# Nanobody substitutions against a resolvase N-terminal domain protein

The target is a resolvase N-terminal domain protein from Bacillota, possibly a single domain of it: MPRRFQPIEQRAECHKRSVRKEWIEDLVVGETMKMVMDGKAIEAIVSMLMDLQDRDNVNVPLYEQQLREADTAISNLLNAIQQGILTRSTKERLEELEKRRDELENRLACEKLAKPKVSAEFMTFWLHRFRKLDVRQKSHRKMLIDTFINAIFLYDDKMVITFNYKEGTKTITFAELQEAISNKNGSDLDCLAAPS

The starting binder is a nanobody (VHH) of 122 residues: QVQLQESGGGLVQAGGSLRLSCAASGTTVSTNAMGWYRQAPGKEREFVATIFDDGDTVYADSVKGRFTISRDNAKNTVYLQMNSLKPEDTAVYYCAVIRNIPGSILGFRYYWGQGTQVTVSS

Computed backbone of the complex, before any changes:
Amino acid sequence: MPRRFQPIEQRAECHKRSVRKEWIEDLVVGETMKMVMDGKAIEAIVSMLMDLQDRDNVNVPLYEQQLREADTAISNLLNAIQQGILTRSTKERLEELEKRRDELENRLACEKLAKPKVSAEFMTFWLHRFRKLDVRQKSHRKMLIDTFINAIFLYDDKMVITFNYKEGTKTITFAELQEAISNKNGSDLDCLAAPS
Amino acid sequence: QVQLQESGGGLVQAGGSLRLSCAASGTTVSTNAMGWYRQAPGKEREFVATIFDDGDTVYADSVKGRFTISRDNAKNTVYLQMNSLKPEDTAVYYCAVIRNIPGSILGFRYYWGQGTQVTVSS
């Protein structure tokens, strides 16, 4: 059963989980920047956004979809708990998902106000502005993730990324992750996070 | 409170020019995306032009080459220079502050001015 991962600024523990979190965020941010730099990907996103906008209240269907996905993830986690898989990580993950659900409900309430349509030209220029972000800055990384990433699912041997406004997924295998770790200095990758 | 006050509208003959002004308070024009929109009677409000915080500009196809958006940061004011005006440009013109809602590409919050009437006679 996959675990849903959210990039978090919580205190890190000295575990492989802490190391995986940092590397996962780097990979996710990198894949997001690749998408933003890809002109064909941007054209596809703009086309989808224009189609969504032609329906009344263009963000409502998107947030409703994201809300359904959060509810499904909560249900899957609750089912695992009923089967006896109850840990501190399970409780923390449930709280994160419930917080995300609450955020989506707030965004839905805000979107029901009337708004003017945006043009394809405006949207294209807006998306191109993400190319200027500096991924070394924490706030810029958060902006990329908050804007483009729907969910991250962790499996034993791979990670699957789902995106807002784009069909399909991105899969990164554990072998590819290990290769990225080994290409760095490599010497302390089993436990890198310290309480700061 | 964000407050926007448009001025500079009026009656002009086709081929003429007008300059619209939007004085802002409660926000800084240089740190926001600022835009002009227009609404003709019986039509939806439509995009005209935007100036982004870094100075990049974008225009609707119908006004490219005729209209220029600009700003004066010292006066906290945004302008729309409208040249070669056509009767089809007749509308109420609205200034806006445009803010993206974090986590949504299409989630924009708009803060509107009261609008200024532009009438282009043939």

The site on the target is largely helical. Its helices supply aromatic residues (F122, F125, W126, F130, F148), aliphatic ones (I45, L49, M123, L127) and polar or charged ones (E121, R129, K132, D146, T147), while loops add K115 to V118, N164 and Y165. Numbering runs sequentially along each chain, without an antibody scheme.

Every structure and outcome here is computed by structure prediction, and no binding has been measured. Each round alters the baseline, the best design up to that point, and is compared with it. The first baseline is the starting nanobody, which the prediction cannot place on the target with confidence.

## Round 1: I to M at position 105

Changing I to M at position 105, in CDR3, is predicted to be tolerated, and the rank stays about the same. Methionine is also hydrophobic, but unbranched and more flexible. Neither design docks reliably, so there are no contacts to compare. The baseline keeps I105.

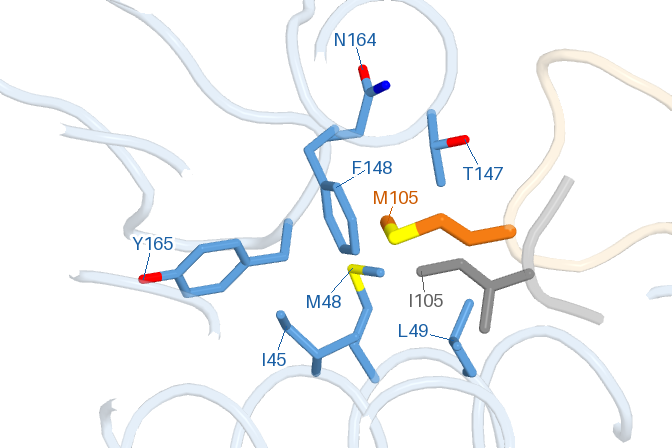
I to M at binder position 105, with the old side chain in gray, the new one in orange and target residues, including I45, L49, F148 and Y165, in blue. These views use one predicted model apiece and draw its polar contacts as dashes; the text goes by what most predictions agree on, which may be fewer bonds.

## Round 2: D to Q at position 53 and G to E at position 103

With D to Q at position 53 in CDR2 and G to E at position 103 in CDR3, the design ranks lower. The first substitution removes a negative charge, and the second adds one while restricting a flexible backbone. The binding mode is uncertain before and after, so contacts cannot explain the decline. Both substitutions are dropped.

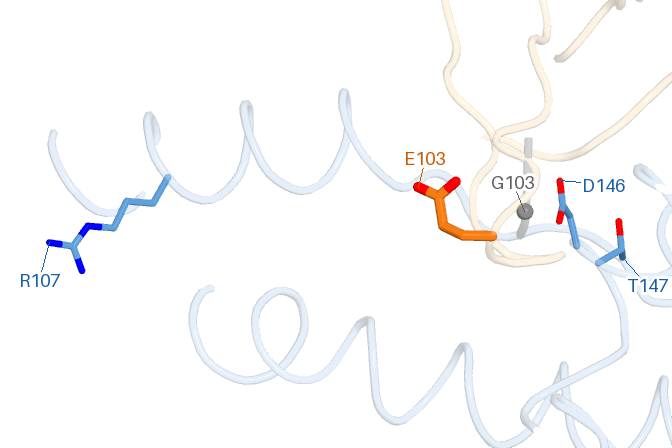
G to E at binder position 103, shown with target R107, D146 and T147.

## Round 3: I to F at position 105

Substituting I to F at position 105 leaves the rank essentially unchanged. The larger, aromatic side chain does no more than methionine to settle the nanobody on the target. With no dependable pose, this says little about what the position prefers in a formed interface. The baseline stands.

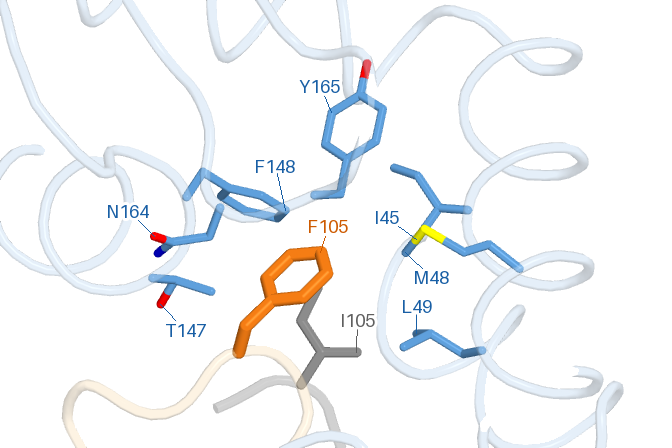
I to F at binder position 105, shown with target I45, M48, L49, F148 and Y165.

## Round 4: D to E at position 56 and F to I at position 108

D to E at position 56 in CDR2, together with F to I at position 108 in CDR3, gives a better predicted binder. A credible pose now appears, in which binder E56 lies against target F125 and binder I108 against target W126.

Glutamate keeps the charge of aspartate but adds a methylene group, which may help it reach an aromatic face. Isoleucine offers the tryptophan a compact hydrophobic partner. Either or both could account for the gain, and both enter the baseline.

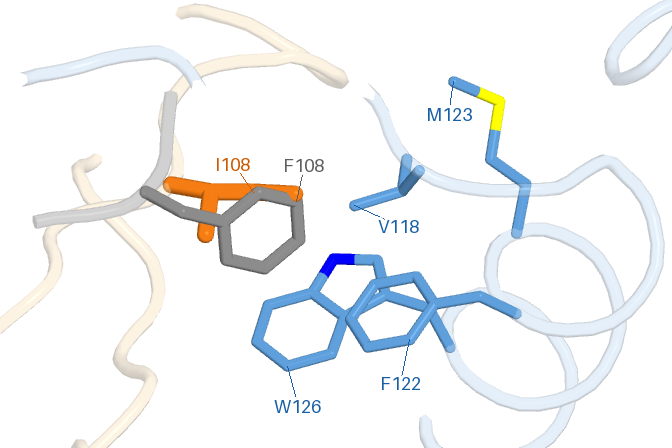
F to I at binder position 108, shown with target V118, F122, M123 and W126.

## Round 5: P to I at position 102 and I to K at position 105

The CDR3 pair P to I at position 102 and I to K at position 105 is predicted to be severely damaging. In the baseline, binder P102 only grazes target D146, while binder I105 nestles against target I45, L49, F148 and N164. The variant can no longer be placed reliably.

A plausible cause is the charged lysine, which would be costly to bury among mostly nonpolar neighbours. Losing proline may also loosen the loop, and the two effects cannot be separated. Neither substitution is kept.

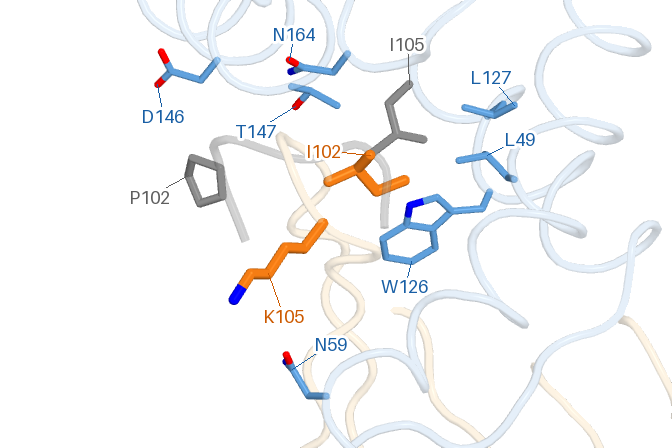
I to K at binder position 105 and P to I at position 102, with the variant laid onto the baseline's pose beside target L49, W126, L127, D146 and N164.

## Round 6: V to F at position 58 and N to L at position 100

The design ranks higher with V to F at position 58 in CDR2 and N to L at position 100 in CDR3. Binder F58 meets the same target residues as the valine, E121, F122 and F125, but its ring offers them a broader surface. Binder N100 rests on target W126, whereas L100 makes only light contact with target W126, F130 and T147.

The pose also shifts. Binder D54 and E56 form salt bridges with target R129, and E56 also pairs with target K132. Packing is lost between binder T50 and I98 and target F122, and between binder D54 and target K132. The gain may reflect the added hydrophobic surface, the new charge pairing or both. The two substitutions carry forward together.

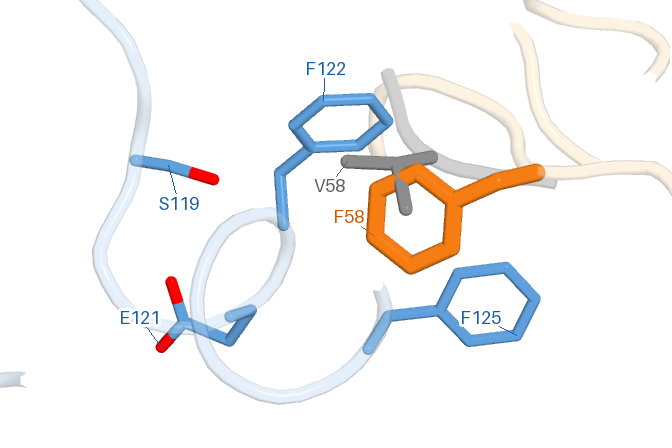
V to F at binder position 58, shown with target S119, E121, F122 and F125.

## Round 7: T to I at position 31 and P to R at position 102

Combining T to I at position 31 in CDR1 with P to R at position 102 yields a poorer predicted binder. Position 31 has no consistent contact with the target in either form. Binder R102 packs against target D146 and forms a salt bridge with it, where proline only brushes it, and binder T50 regains target F122.

However, binder I105 loses its packing against target T147, F148 and Y165. One reading is that replacing proline reshapes CDR3, and the new ion pair does not repay the lost packing. The baseline is unchanged.

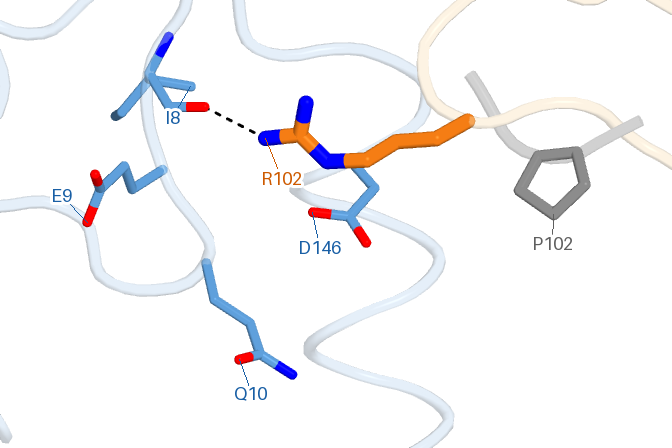
P to R at binder position 102, shown with target I8, E9, Q10 and D146.

## Round 8: F to M at position 58 and P to H at position 102

F to M at position 58 with P to H at position 102 ranks lower. Binder M58 still meets target E121 and F122 but loses F125. Binder H102, like the proline, only skims target D146, and binder A33 gains a contact with target W126.

The loss of ring-to-ring packing is a reasonable suspect. So is the loss of proline, since all the variants replacing it fall in rank, though each carries a second substitution. F58 and P102 stay.

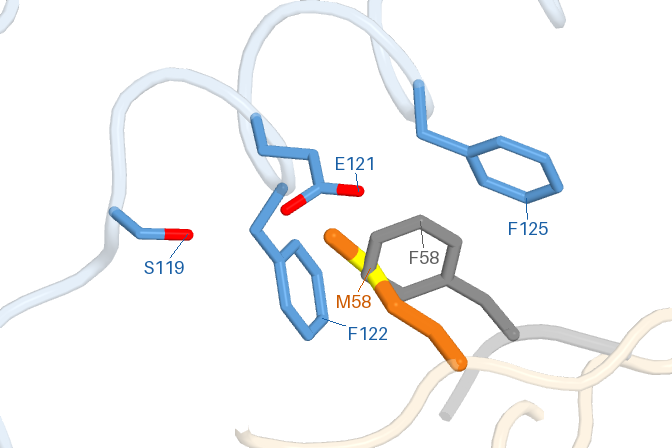
F to M at binder position 58, shown with target S119, E121, F122 and F125.

## Round 9: F to Y at position 52

On its own, F to Y at position 52 in CDR2 ranks far lower. Binder F52 sits among target F122, F125, W126 and R129, and with tyrosine the prediction loses its hold on the pose. The only chemical difference is a hydroxyl group, which suggests a snug site with no room or no hydrogen-bond partner for it. The baseline retains F52.

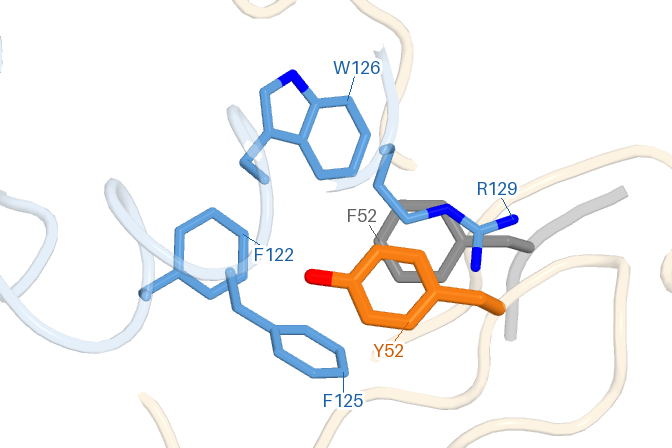
F to Y at binder position 52, shown with target F122, F125, W126 and R129.

## Round 10: F to V at position 52

F to V at position 52 makes a much poorer predicted binder, again without a dependable pose. Valine is nonpolar but probably too short to fill the space between the target's aromatic rings and R129. Taken with the tyrosine result, this implies that the position needs both the size of phenylalanine and its nonpolar edge. The substitution is discarded.

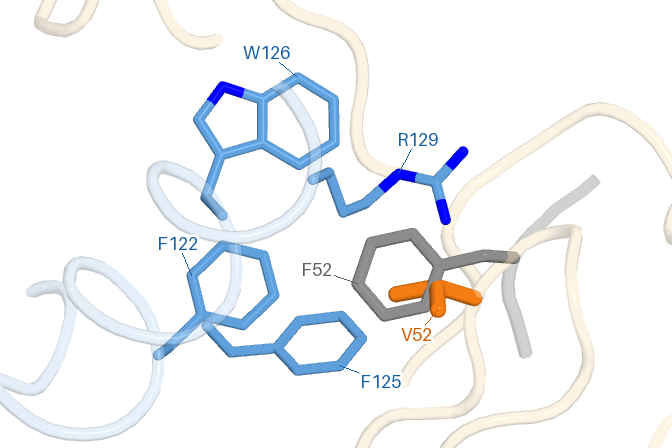
F to V at binder position 52, shown with target F122, F125, W126 and R129.

## Round 11: S to N at position 104 and I to F at position 108

In CDR3, S to N at position 104 with I to F at position 108 is predicted to be advantageous. Binder S104 hydrogen-bonds to target Y165, while N104 only brushes target N150 and N164. In the baseline's shifted pose, binder I108 makes a backbone hydrogen bond to target K115, whereas F108 packs against target V118, F122 and W126.

Elsewhere, binder A33 gains target W126, and the backbone of binder G103 bonds to target N164. Binder F52 loses target F122, and binder L106 loses target Q53. The ring at 108 is an appealing explanation, although it is not tested alone. It also restores the starting residue, so the success of round 4 does not establish a general preference for isoleucine. Both substitutions join the baseline.

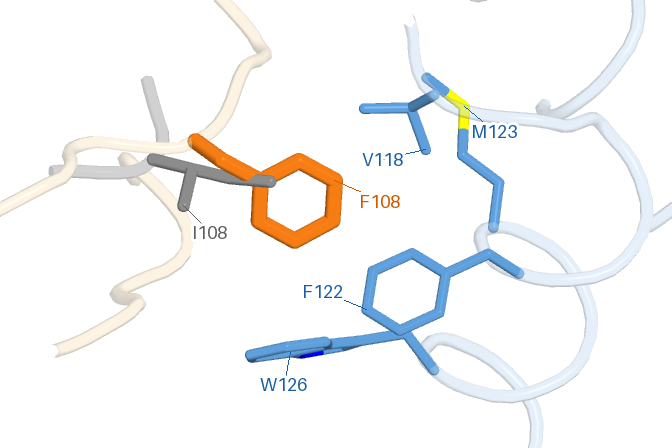
I to F at binder position 108, shown with target V118, F122, M123 and W126.

## Round 12: F to L at position 52 and F to S at position 58

The rank falls steeply with F to L at position 52 and F to S at position 58. In the baseline, binder F52 contacts target F125, W126 and R129, and binder F58 covers target E121, F122 and F125. Without these rings no trustworthy pose remains. Smaller side chains probably leave this aromatic surface poorly covered, though the share of each is unknown. Both phenylalanines are retained.

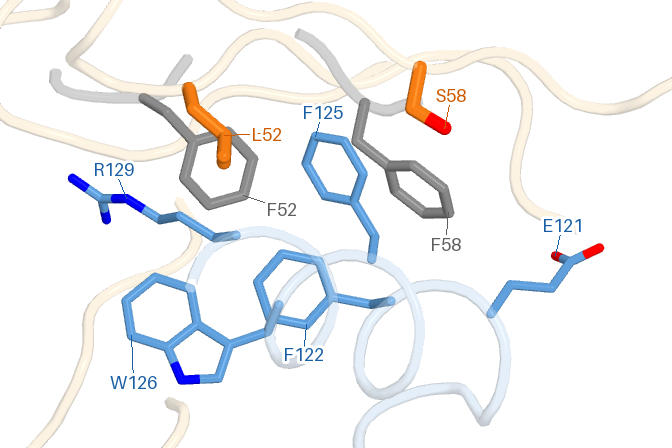
F to L at binder position 52 and F to S at position 58, shown with target E121, F122, F125, W126 and R129.

## Round 13: N to R at position 104

The single substitution N to R at position 104 ranks higher. Binder N104 has only glancing contact with target N150 and N164. R104 lies close to target K115, a like charge that would ordinarily repel it, so its own contacts do not explain the gain.

The benefit may be indirect, since binder T50 and F52 now pack against target F122, and binder I105 against target I45. R104 becomes part of the baseline.

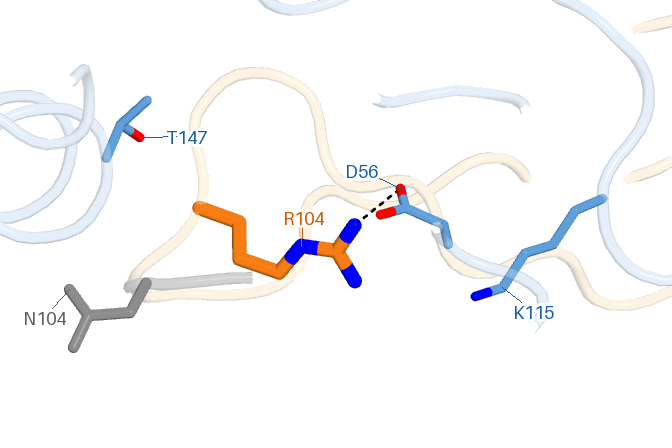
N to R at binder position 104, with the old binder laid onto the new pose beside target D56, K115 and T147.

## Round 14: T to I at position 50 and F to G at position 108

T to I at position 50 in CDR2, paired with F to G at position 108, is predicted to be highly damaging. Binder I50 meets target F122 just as threonine does. G108 gives up the ring's packing against target V118, F122 and W126 and merely grazes target A114.

The pose moves, taking binder A33 off target W126 and binder L100 off target F130. The backbone bond of binder G103 switches from target N164 to Y165, and binder I105 gains target L49. The space left by the ring is the likelier cause, although I50 may contribute. Neither substitution is adopted.

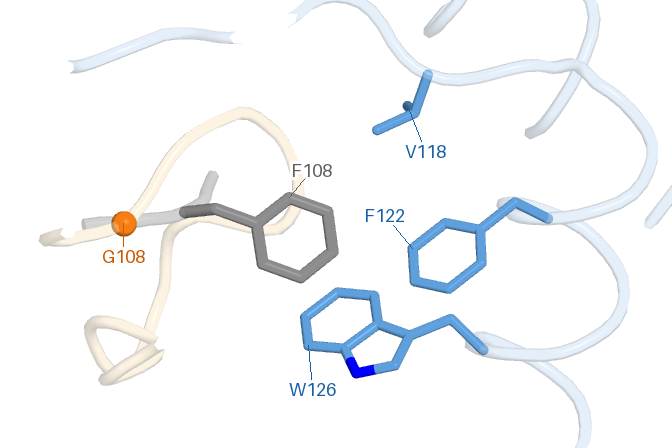
F to G at binder position 108, shown with target V118, F122 and W126.

## Round 15: L to N at position 100 and F to Y at position 108

L to N at position 100 with F to Y at position 108 produces a poorer predicted binder. Binder L100 packs against target W126 and F130, but N100 only makes slight contact with target T147. Binder Y108 keeps target W126 and adds a hydrogen bond to it, yet loses target V118 and F122.

Both substitutions bring polar groups to a hydrophobic surface, and the hydrogen bond appears not to make up for the lost packing. The baseline keeps L100 and F108.

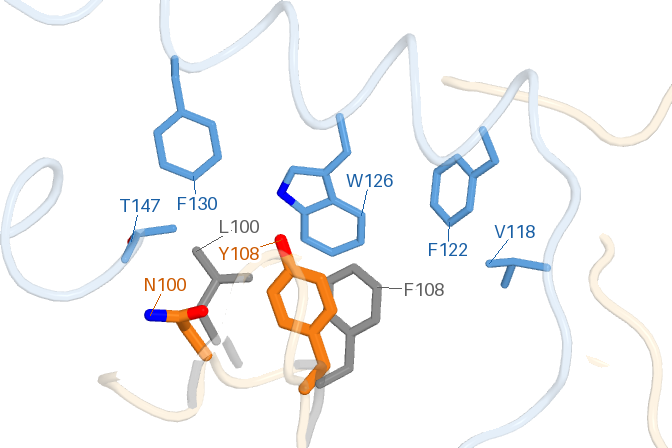
F to Y at binder position 108 and L to N at position 100, shown with target V118, F122, W126, F130 and T147.

## The final design

The best design is the one from round 13: QVQLQESGGGLVQAGGSLRLSCAASGTTVSTNAMGWYRQAPGKEREFVATIFDDGETFYADSVKGRFTISRDNAKNTVYLQMNSLKPEDTAVYYCAVIRLIPGRILGFRYYWGQGTQVTVSS

It ranks far higher than the start and has a confidently predicted interface. It differs by D to E at position 56, V to F at position 58, N to L at position 100 and S to R at position 104.

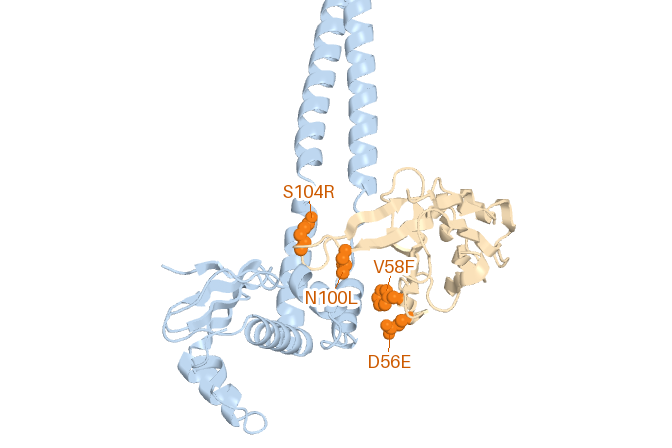
The whole final complex, with the target in pale blue, the binder in pale orange and side chains that differ from the start as orange spheres.

## What this target wants from a binder

The predictions favor nonpolar cover for target F122, F125, W126 and F130. The clearest preference is phenylalanine at binder position 52, where tyrosine and valine each fail alone. Paired substitutions also point to phenylalanine at 58 and 108 and leucine at 100.

Further along CDR3, hydrophobic side chains suit the modelled interface. Binder I105 lies against target I45, F148, N164 and Y165, and binder L106 against target L49, M123, W126 and L127. Binder P102 and G103 seem worth keeping for loop shape, with the G103 backbone bonding to target D146 and N164. Arginine is favored over asparagine at binder position 104, for reasons that remain unclear.

At the edge of the site, the favored design presents acidic side chains: binder D53, D54 and E56 pair with target R129, and D54 and E56 also with K132. Binder Y37, Y110 and W112 rest on target P116, and binder F47 on target F122, though none of these four is varied.

The predictions argue against shrinking the binder's interface rings, adding hydroxyls to them, placing a charge at position 105, or trading hydrophobic packing for a lone salt bridge or hydrogen bond.